The starting design was a 94-residue minibinder directed at methylated-DNA--[protein]-cysteine S-methyltransferase, a DNA repair protein from Spiribacter salinus.

Target sequence: MPHIRIVDTPVSGSSERIQRDWQGPGGWMQLEGSPTALYRAHFSDRGPTPYSPAEPVPSPWHQADGWLDIALQGTALQRAVWQALTHIPFGSTISYSALARWVGRPTAVRAVASAVAANPLPVLLPCHRVIRHNGALGHYIAGTAVKRQLLECEHASDSEAS

Starting binder sequence: SNAALMQELLDILAPYEGFKDVEASDFRNPEHILDFLLGVYADDGEDPNESDYAGFRFVYDPEERTVTVTVVDESKADAETAAKASAVLRRLLQ

A model of the two together, with the target as the first chain:
């Protein structure tokens, strides 16, 4: 997976929009962005696919240094939450309440959880790594089965790599 | 429209603690706002159809697709607001 850099560029007023298919680890996704930054991703299939290592993100978004620029539009809380997702390591998880504390909003756990669910770039911003503190998965935009598969495969891969 | 009803719902609830951090544009669709009201994603509650939040109780009937909003803490919430929210939710979830 590429290194993620969130750029503070509004998506409004952009004249050029580019769409590409991308084979992500949980299935095929449609990517949308400007020539310089991604805006959105969504699963393009009706159902999940078997886990596979992701293909490289296609041009123009894959930078020479392996950085992927993402431009996000949302409320201040949403953007803080989405930025925090980039810091959850592969093979790790965080609870919704710990994430709320991390972004400085410990009493706004439901608002934080709602922001996680509104993630415009699932997989690339790893909202699947946020779970309930009791270990239950909760909802996921591609369904609980896909979330479970991503987490189990990430954990197995991380253990083998260490 | 669903966008107008979601906005109306959140305008009704906006004065109450716990709703000050969200806007209608934070939600993709009626199911997303229902999941927020029921606490589906958060660390609180285990019941998929009932939640206490901000002094209100939200009870979802999945067969009727209705949400009943009542007051459980009168220091935080009031019955008039609960009745208004219930009415909007009934329209939103049809």
């Amino acid at each position: 997976m590429p290194h993620i850099r969130i750029v503070d560029t509004p998506v409004s007023g952009s004249s050029e929009r580019i769409q590409r298919d991308w084979q992500g680890p949980g299935g095929w996704m449609q990517l949308e962005g400007s020539p310089t930054a991604l805006y959105r991703a969504h699963f393009s299939d009706r159902g999940p696919t078997p886990y596979s290592p992701a293909e490289p993100v296609p041009s123009p978004w894959h930078q020479a240094d392996g950085w992927l620029d993402i431009a996000l539009q949302g409320t201040a809380l949403q953007r803080a939450v989405w930025q925090a997702l980039t810091h959850i390591p592969f093979g790790s998880t965080i609870s919704y309440s710990a994430l709320a504390r991390w972004v400085g909003r410990p009493t706004a756990v439901r608002a934080v959880a709602s922001a996680v669910a509104a993630n415009p770039l699932p997989v690339l911003l790893p909202c699947h790594r946020v779970i309930r503190h009791n270990g239950a998965l909760g909802h996921y935009i591609a369904g609980t089965a896909v979330k479970r598969q991503l987490l189990e495969c990430e954990h197995a891969s991380d253990s083998e790599a260490s | 429209s669903n966008a107008a009803l979601m906005q109306e719902l959140l305008d009704i609830l906006a004065p109450y603690e716990g709703f000050k951090d969200v806007e209608a544009s934070d939600f993709r669709n009626p199911e997303h706002i229902l999941d927020f009201l029921l606490g589906v994603y958060a660390d609180d509650g285990e019941d998929p159809n009932e939640s206490d939040y901000a002094g209100f109780r939200f009870v979802y009937d999945p067969e009727e697709r209705t949400v009943t909003v009542t007051v459980v803490d009168e220091s935080k919430a009031d019955a008039e607001t609960a009745a208004k929210a219930s009415a909007v939710l009934r329209r939103l979830l049809q």

Nothing was measured in the laboratory: all structures and outcomes were computed predictions. The binder's second helix lay against the target's R110 and S114, and the following loop reached the target's S97, R132, H133 and H139. Binder residues F36, A42, D44, S51 and Y53 gathered around R110, while an earlier binder loop met the target's Q78, R105, A111 and A117. Every mutation below was made in the binder.

## Step 1: A42G+G45Y

Both loop residues hydrogen-bonded through their backbones to the target's R132, and A42 also rested on R110. The variant came out ahead in the prediction and became the current lead. G42 gave up the R110 contact, but both backbone bonds survived and Y45 packed on R132. An aromatic ring against arginine may have helped, although neither mutation was tested alone.

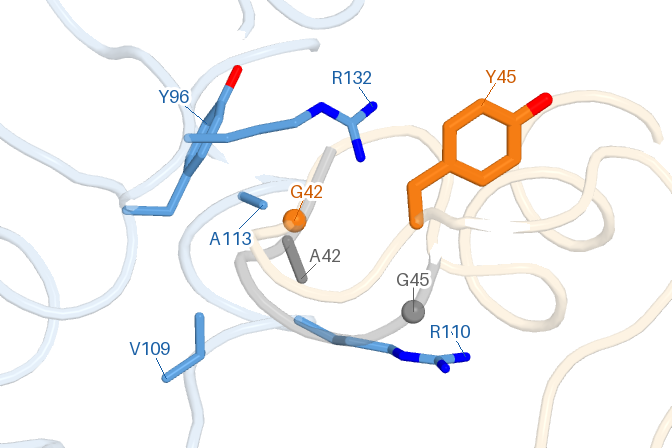
A42G+G45Y near the target's R110 and R132, with old side chains gray, new ones orange and target residues blue. Only one of the repeated predictions is pictured each time, with dashes for its possible hydrogen bonds; the text follows the consensus of the predictions, so the two can differ.

## Step 2: S25Y+Y45R

Loop residue S25 only grazed the target's T75, whereas Y45 lay against R132. Computed binding fell sharply, and the variant could not be placed reliably on the target. Arginine beside R132 could have been repelled, or the larger residue at 25 may not have fitted.

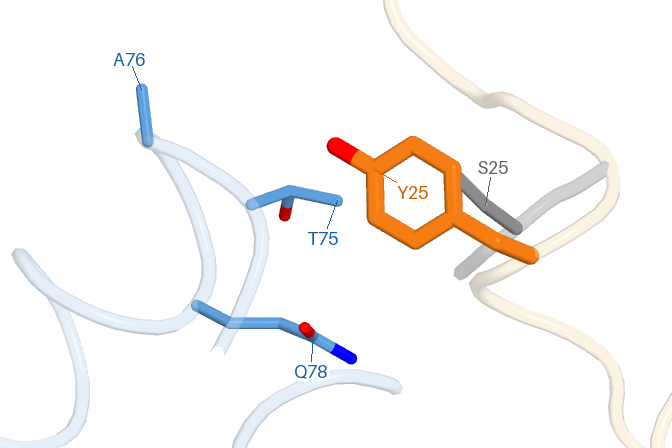
S25Y, laid onto the earlier pose, near the target's T75, A76 and Q78.

## Step 3: F36D+D43Y

F36, in the second helix, packed on the target's R110 and bonded to it through the backbone. Loop residue D43 hydrogen-bonded to the target's S97 and H133 and touched Y96. The calculation strongly disfavored the pair and gave no dependable pose. Losing a hydrophobic surface and putting a bulky ring into a polar site were both plausible causes.

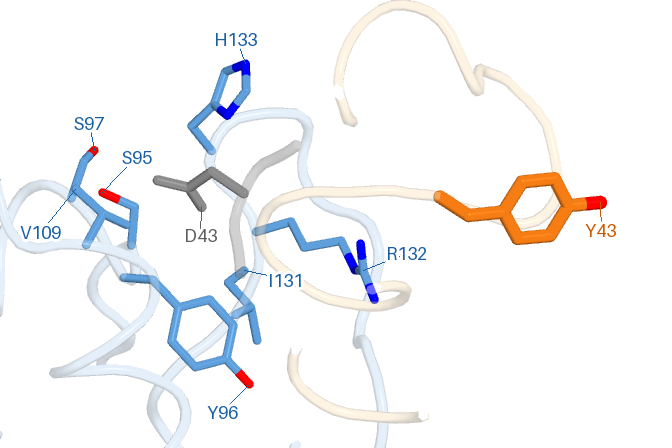
D43Y, laid onto the earlier pose, among the target's Y96, S97, R132 and H133.

## Step 4: T70V

T70, on the third strand, had no lasting contact with the target. The mutant came out behind in the prediction. Valine made no steady contact either, though elsewhere the binder's D26 lost its hydrogen bond to the target's T75. The local contacts did not explain the result.

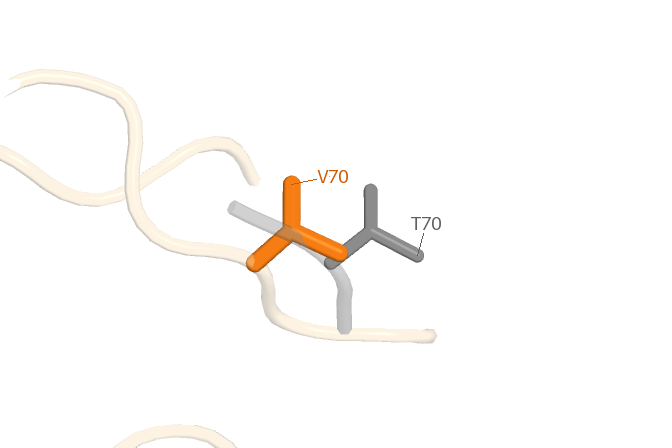
T70V, with no target residue near enough to be drawn.

## Step 5: F36I+V40I

F36 rested on the target's R110, while loop residue V40 packed on H139 and made a backbone bond to R132. Computed binding went down. I36 still met R110 and added A111, but I40 lost its hold on the target, and contacts shifted in the binder's earlier loop. The loss at position 40 may have outweighed any gain at 36.

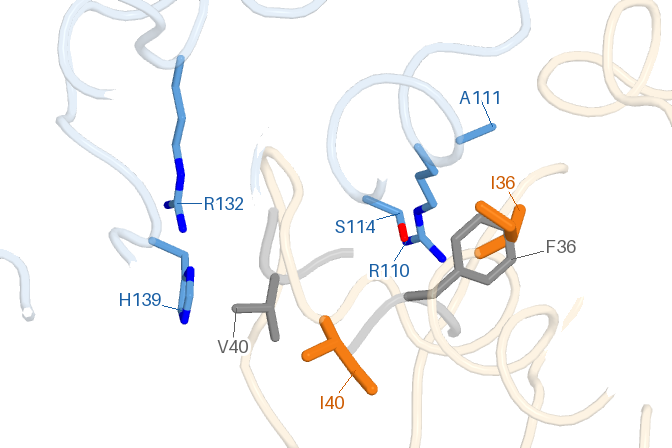
F36I+V40I near the target's R110, A111, R132 and H139.

## Step 6: H32A+L37F

In the second helix, H32 hydrogen-bonded to the target's S114 and touched A118, and L37 made a backbone bond to R110. This variant was disfavored by the calculation. F37 kept that bond, but A32 made no steady contact, and the binder's D26 and R28 lost hydrogen bonds. Alanine was probably too short to reach, though phenylalanine may also have disturbed the helix.

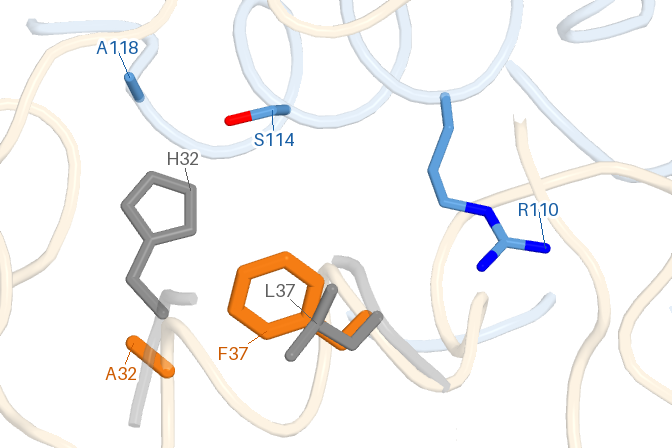
H32A+L37F near the target's R110, S114 and A118.

## Step 7: H32Q

Here H32, the partner of the target's S114 and A118, was changed alone. Computed binding went up, and Q32 was carried forward. It hydrogen-bonded to the target's Q78 and, through its backbone, to S114. Elsewhere the binder's D21 traded its salt bridge with R105 for a backbone bond and contacts with the target's T107, while D26 and R28 lost hydrogen bonds. The flexible amide apparently suited this polar edge better than the ring.

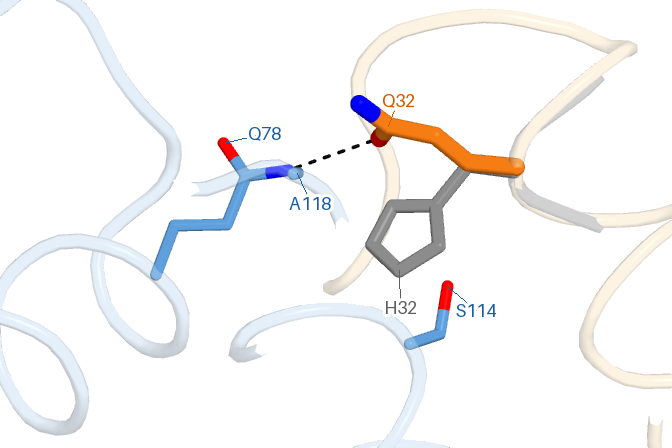
H32Q near the target's Q78, S114 and A118, with the old binder laid onto the new pose.

## Step 8: L37M

L37 met the target only through its backbone bond to R110. The mutant fell far behind the current lead in the prediction. M37 retained the bond, and the only loss was packing between the binder's D21 and the target's T107. That hardly explained so large a drop; leucine may have supported the binder's own fold.

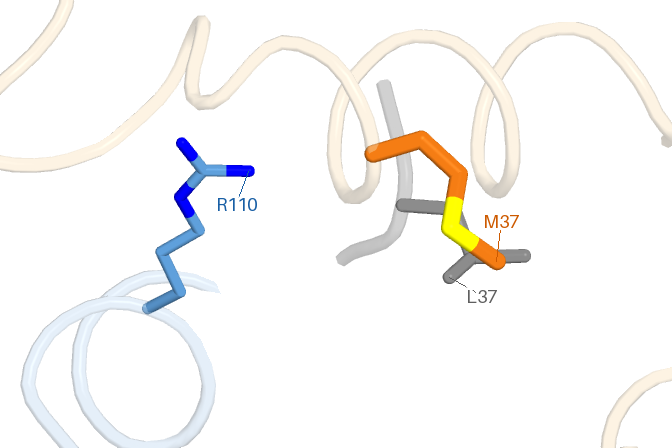
L37M beside the target's R110.

## Step 9: R28N+D35N

Loop residue R28 lay across the target's Q73, G74, T75 and Q78, bonding to the backbone of Q73. D35, in the second helix, had no stable partner. The calculation favored this variant, which became the current lead. N28 hydrogen-bonded to Q78, and N35 brushed S114. A compact amide may have suited Q78 better than a long cation, but the effects of the two mutations were not separated.

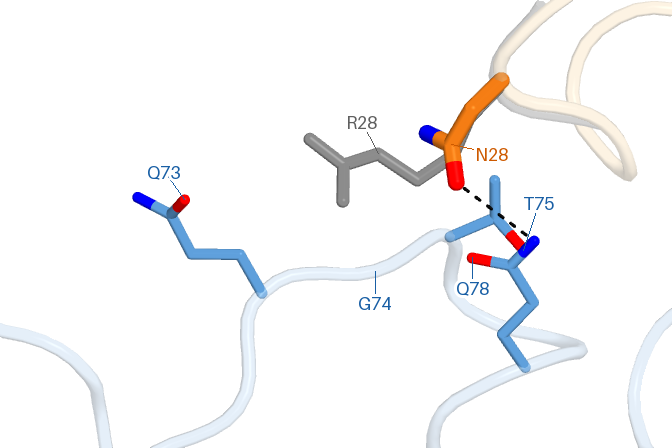
R28N near the target's Q73, G74, T75 and Q78.

## Step 10: D21E+D43N

D21 hydrogen-bonded to the target's R105 and T107, while D43 packed on Y96 and H133 and bonded to R132 and H133. The pair came out behind in the prediction. E21 kept its bonds and extended to the target's P106, but N43 retained only glancing contacts. A negative charge probably helped hold position 43 in this site.

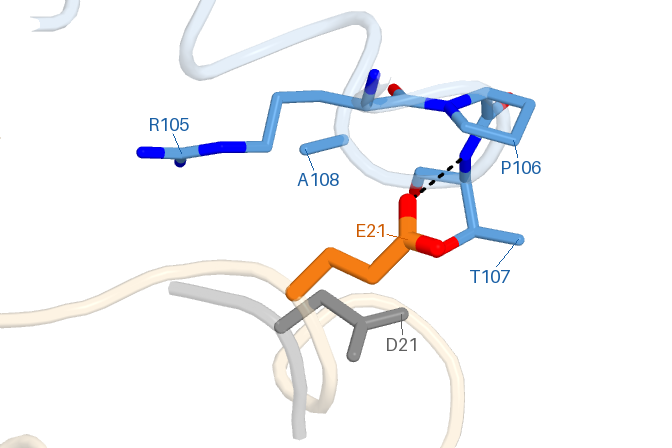
D21E near the target's R105, P106, T107 and A108.

## Step 11: L37P

This step again replaced L37, whose backbone bonded to the target's R110. A large drop in computed binding followed. The pose shifted, P37 made no steady contact, and the binder's F36 came away from R110 and A111. Proline lacks a backbone amide hydrogen and probably distorted the helix.

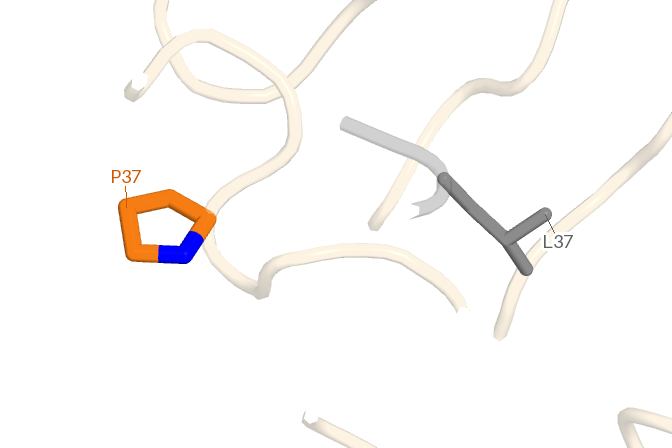
L37P, with the old binder laid onto the new pose and no target residue within drawing range.

## Step 12: D21S+D43E

D21 again started against the target's R105 and T107, and D43 against Y96, R132 and H133. Computed binding was essentially unchanged, so the current lead stood. S21 preserved the bonds to R105 and T107, while E43 hydrogen-bonded to Y96, S97, R132 and H133. This suggested that position 21 could do without a charge and that 43 accepted either acid, although the added contacts brought no net gain.

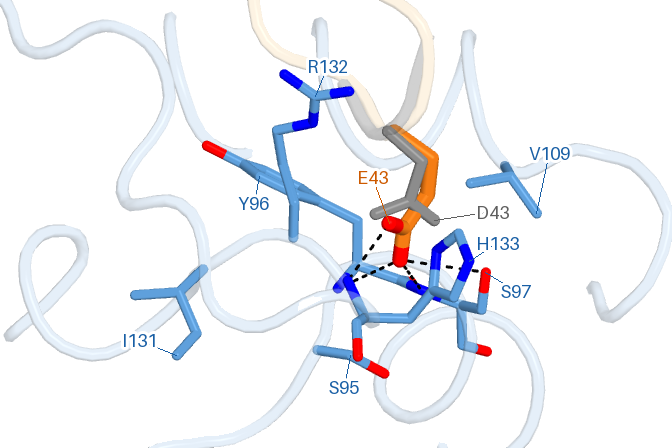
D43E among the target's Y96, S97, R132 and H133.

## Step 13: F36L+Y53L

F36 packed on the target's R110 and A111, and Y53, on the first strand, also lay against R110. The variant came out level in the prediction and was not retained. Both leucines preserved the packing, and the binder's D52 gained a backbone bond to R110. Hydrophobic contact with this arginine seemed sufficient without aromatic rings.

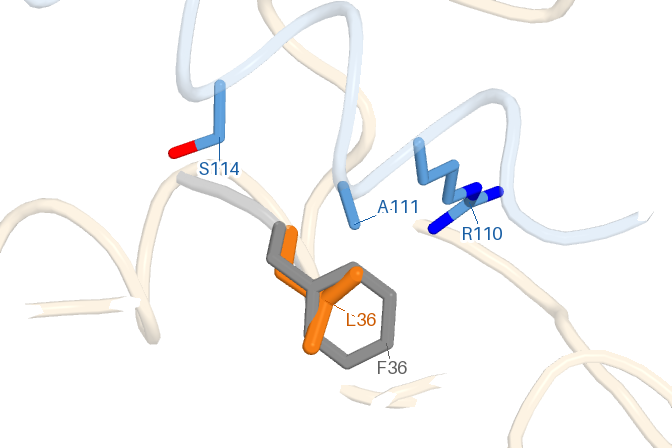
F36L near the target's R110, A111 and S114.

## Step 14: F36M+Y53R

The same two aromatic residues flanking the target's R110 were replaced. The calculation disfavored this combination. M36 still packed but lost the backbone bond, and R53 brought a positive charge close to R110. The binder's L37 and D44 also lost their bonds to R110, and D43 its bond to R132. Repulsion was a likely cause, though methionine may have contributed.

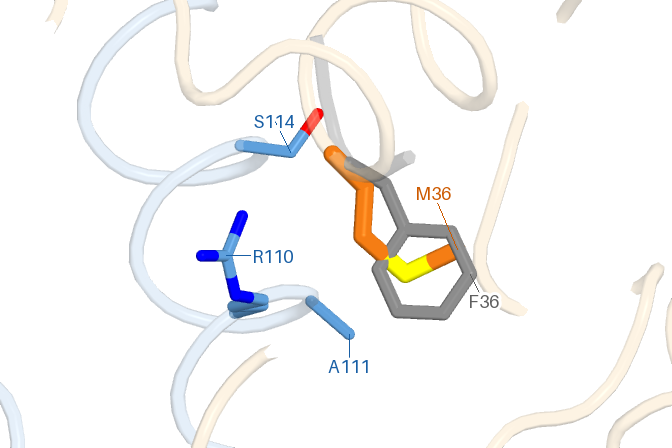
F36M near the target's R110, A111 and S114.

## Step 15: F27L

Loop residue F27 packed on the target's A111. Computed binding went down steeply. L27 merely skimmed S114, the binder's D26 lost its bond to T75, and both N28 and Q32 lost theirs to Q78. The ring had probably braced the loop so that its polar neighbors could reach the target.

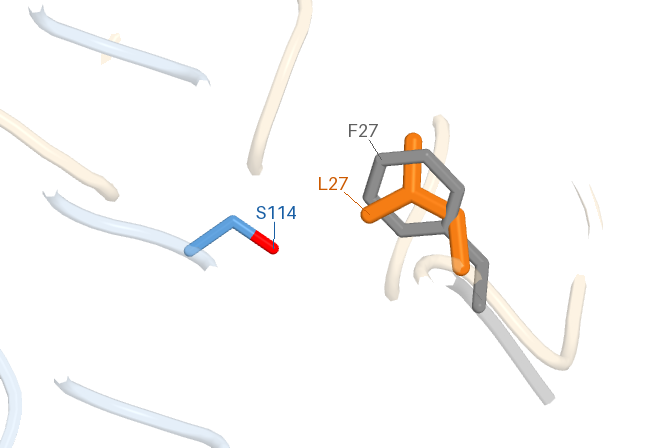
F27L near the target's S114, with the old binder laid onto the new pose.

## The final design and the target's preferences

The best design was that of step 9, carrying R28N+H32Q+D35N+A42G+G45Y. It came out far ahead of the start in the prediction, with a confidently modelled interface. By then Y45 packed on and hydrogen-bonded to the target's H139, and the binder's E46 formed a salt bridge with R132.

Final binder sequence: SNAALMQELLDILAPYEGFKDVEASDFNNPEQILNFLLGVYGDDYEDPNESDYAGFRFVYDPEERTVTVTVVDESKADAETAAKASAVLRRLLQ

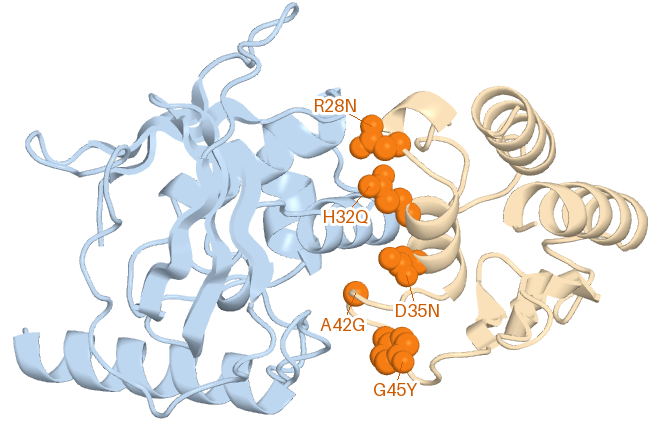
The final complex, with the target pale blue, the binder pale orange and side chains that differ from the start as orange spheres.

The predictions favored surrounding the target's R110 with hydrophobic side chains at binder positions 36 and 53, either aromatic or leucine, alongside the salt bridge from D44. They favored phenylalanine at 27 against the target's A111, and amides at 28 and 32 facing Q78. Near the target's R132, H133 and H139, the favored loop carried valine at 40, tyrosine at 45 and an acid at 43, while position 21 tolerated serine beside T107. Several of these preferences rested on paired mutations and were therefore less certain.

The calculations argued against arginine close to the target's R110 or R132, against removing the acid at binder position 43, and against shrinking F27. They also favored keeping the binder's L37 and T70, even though neither side chain made a steady contact with the target.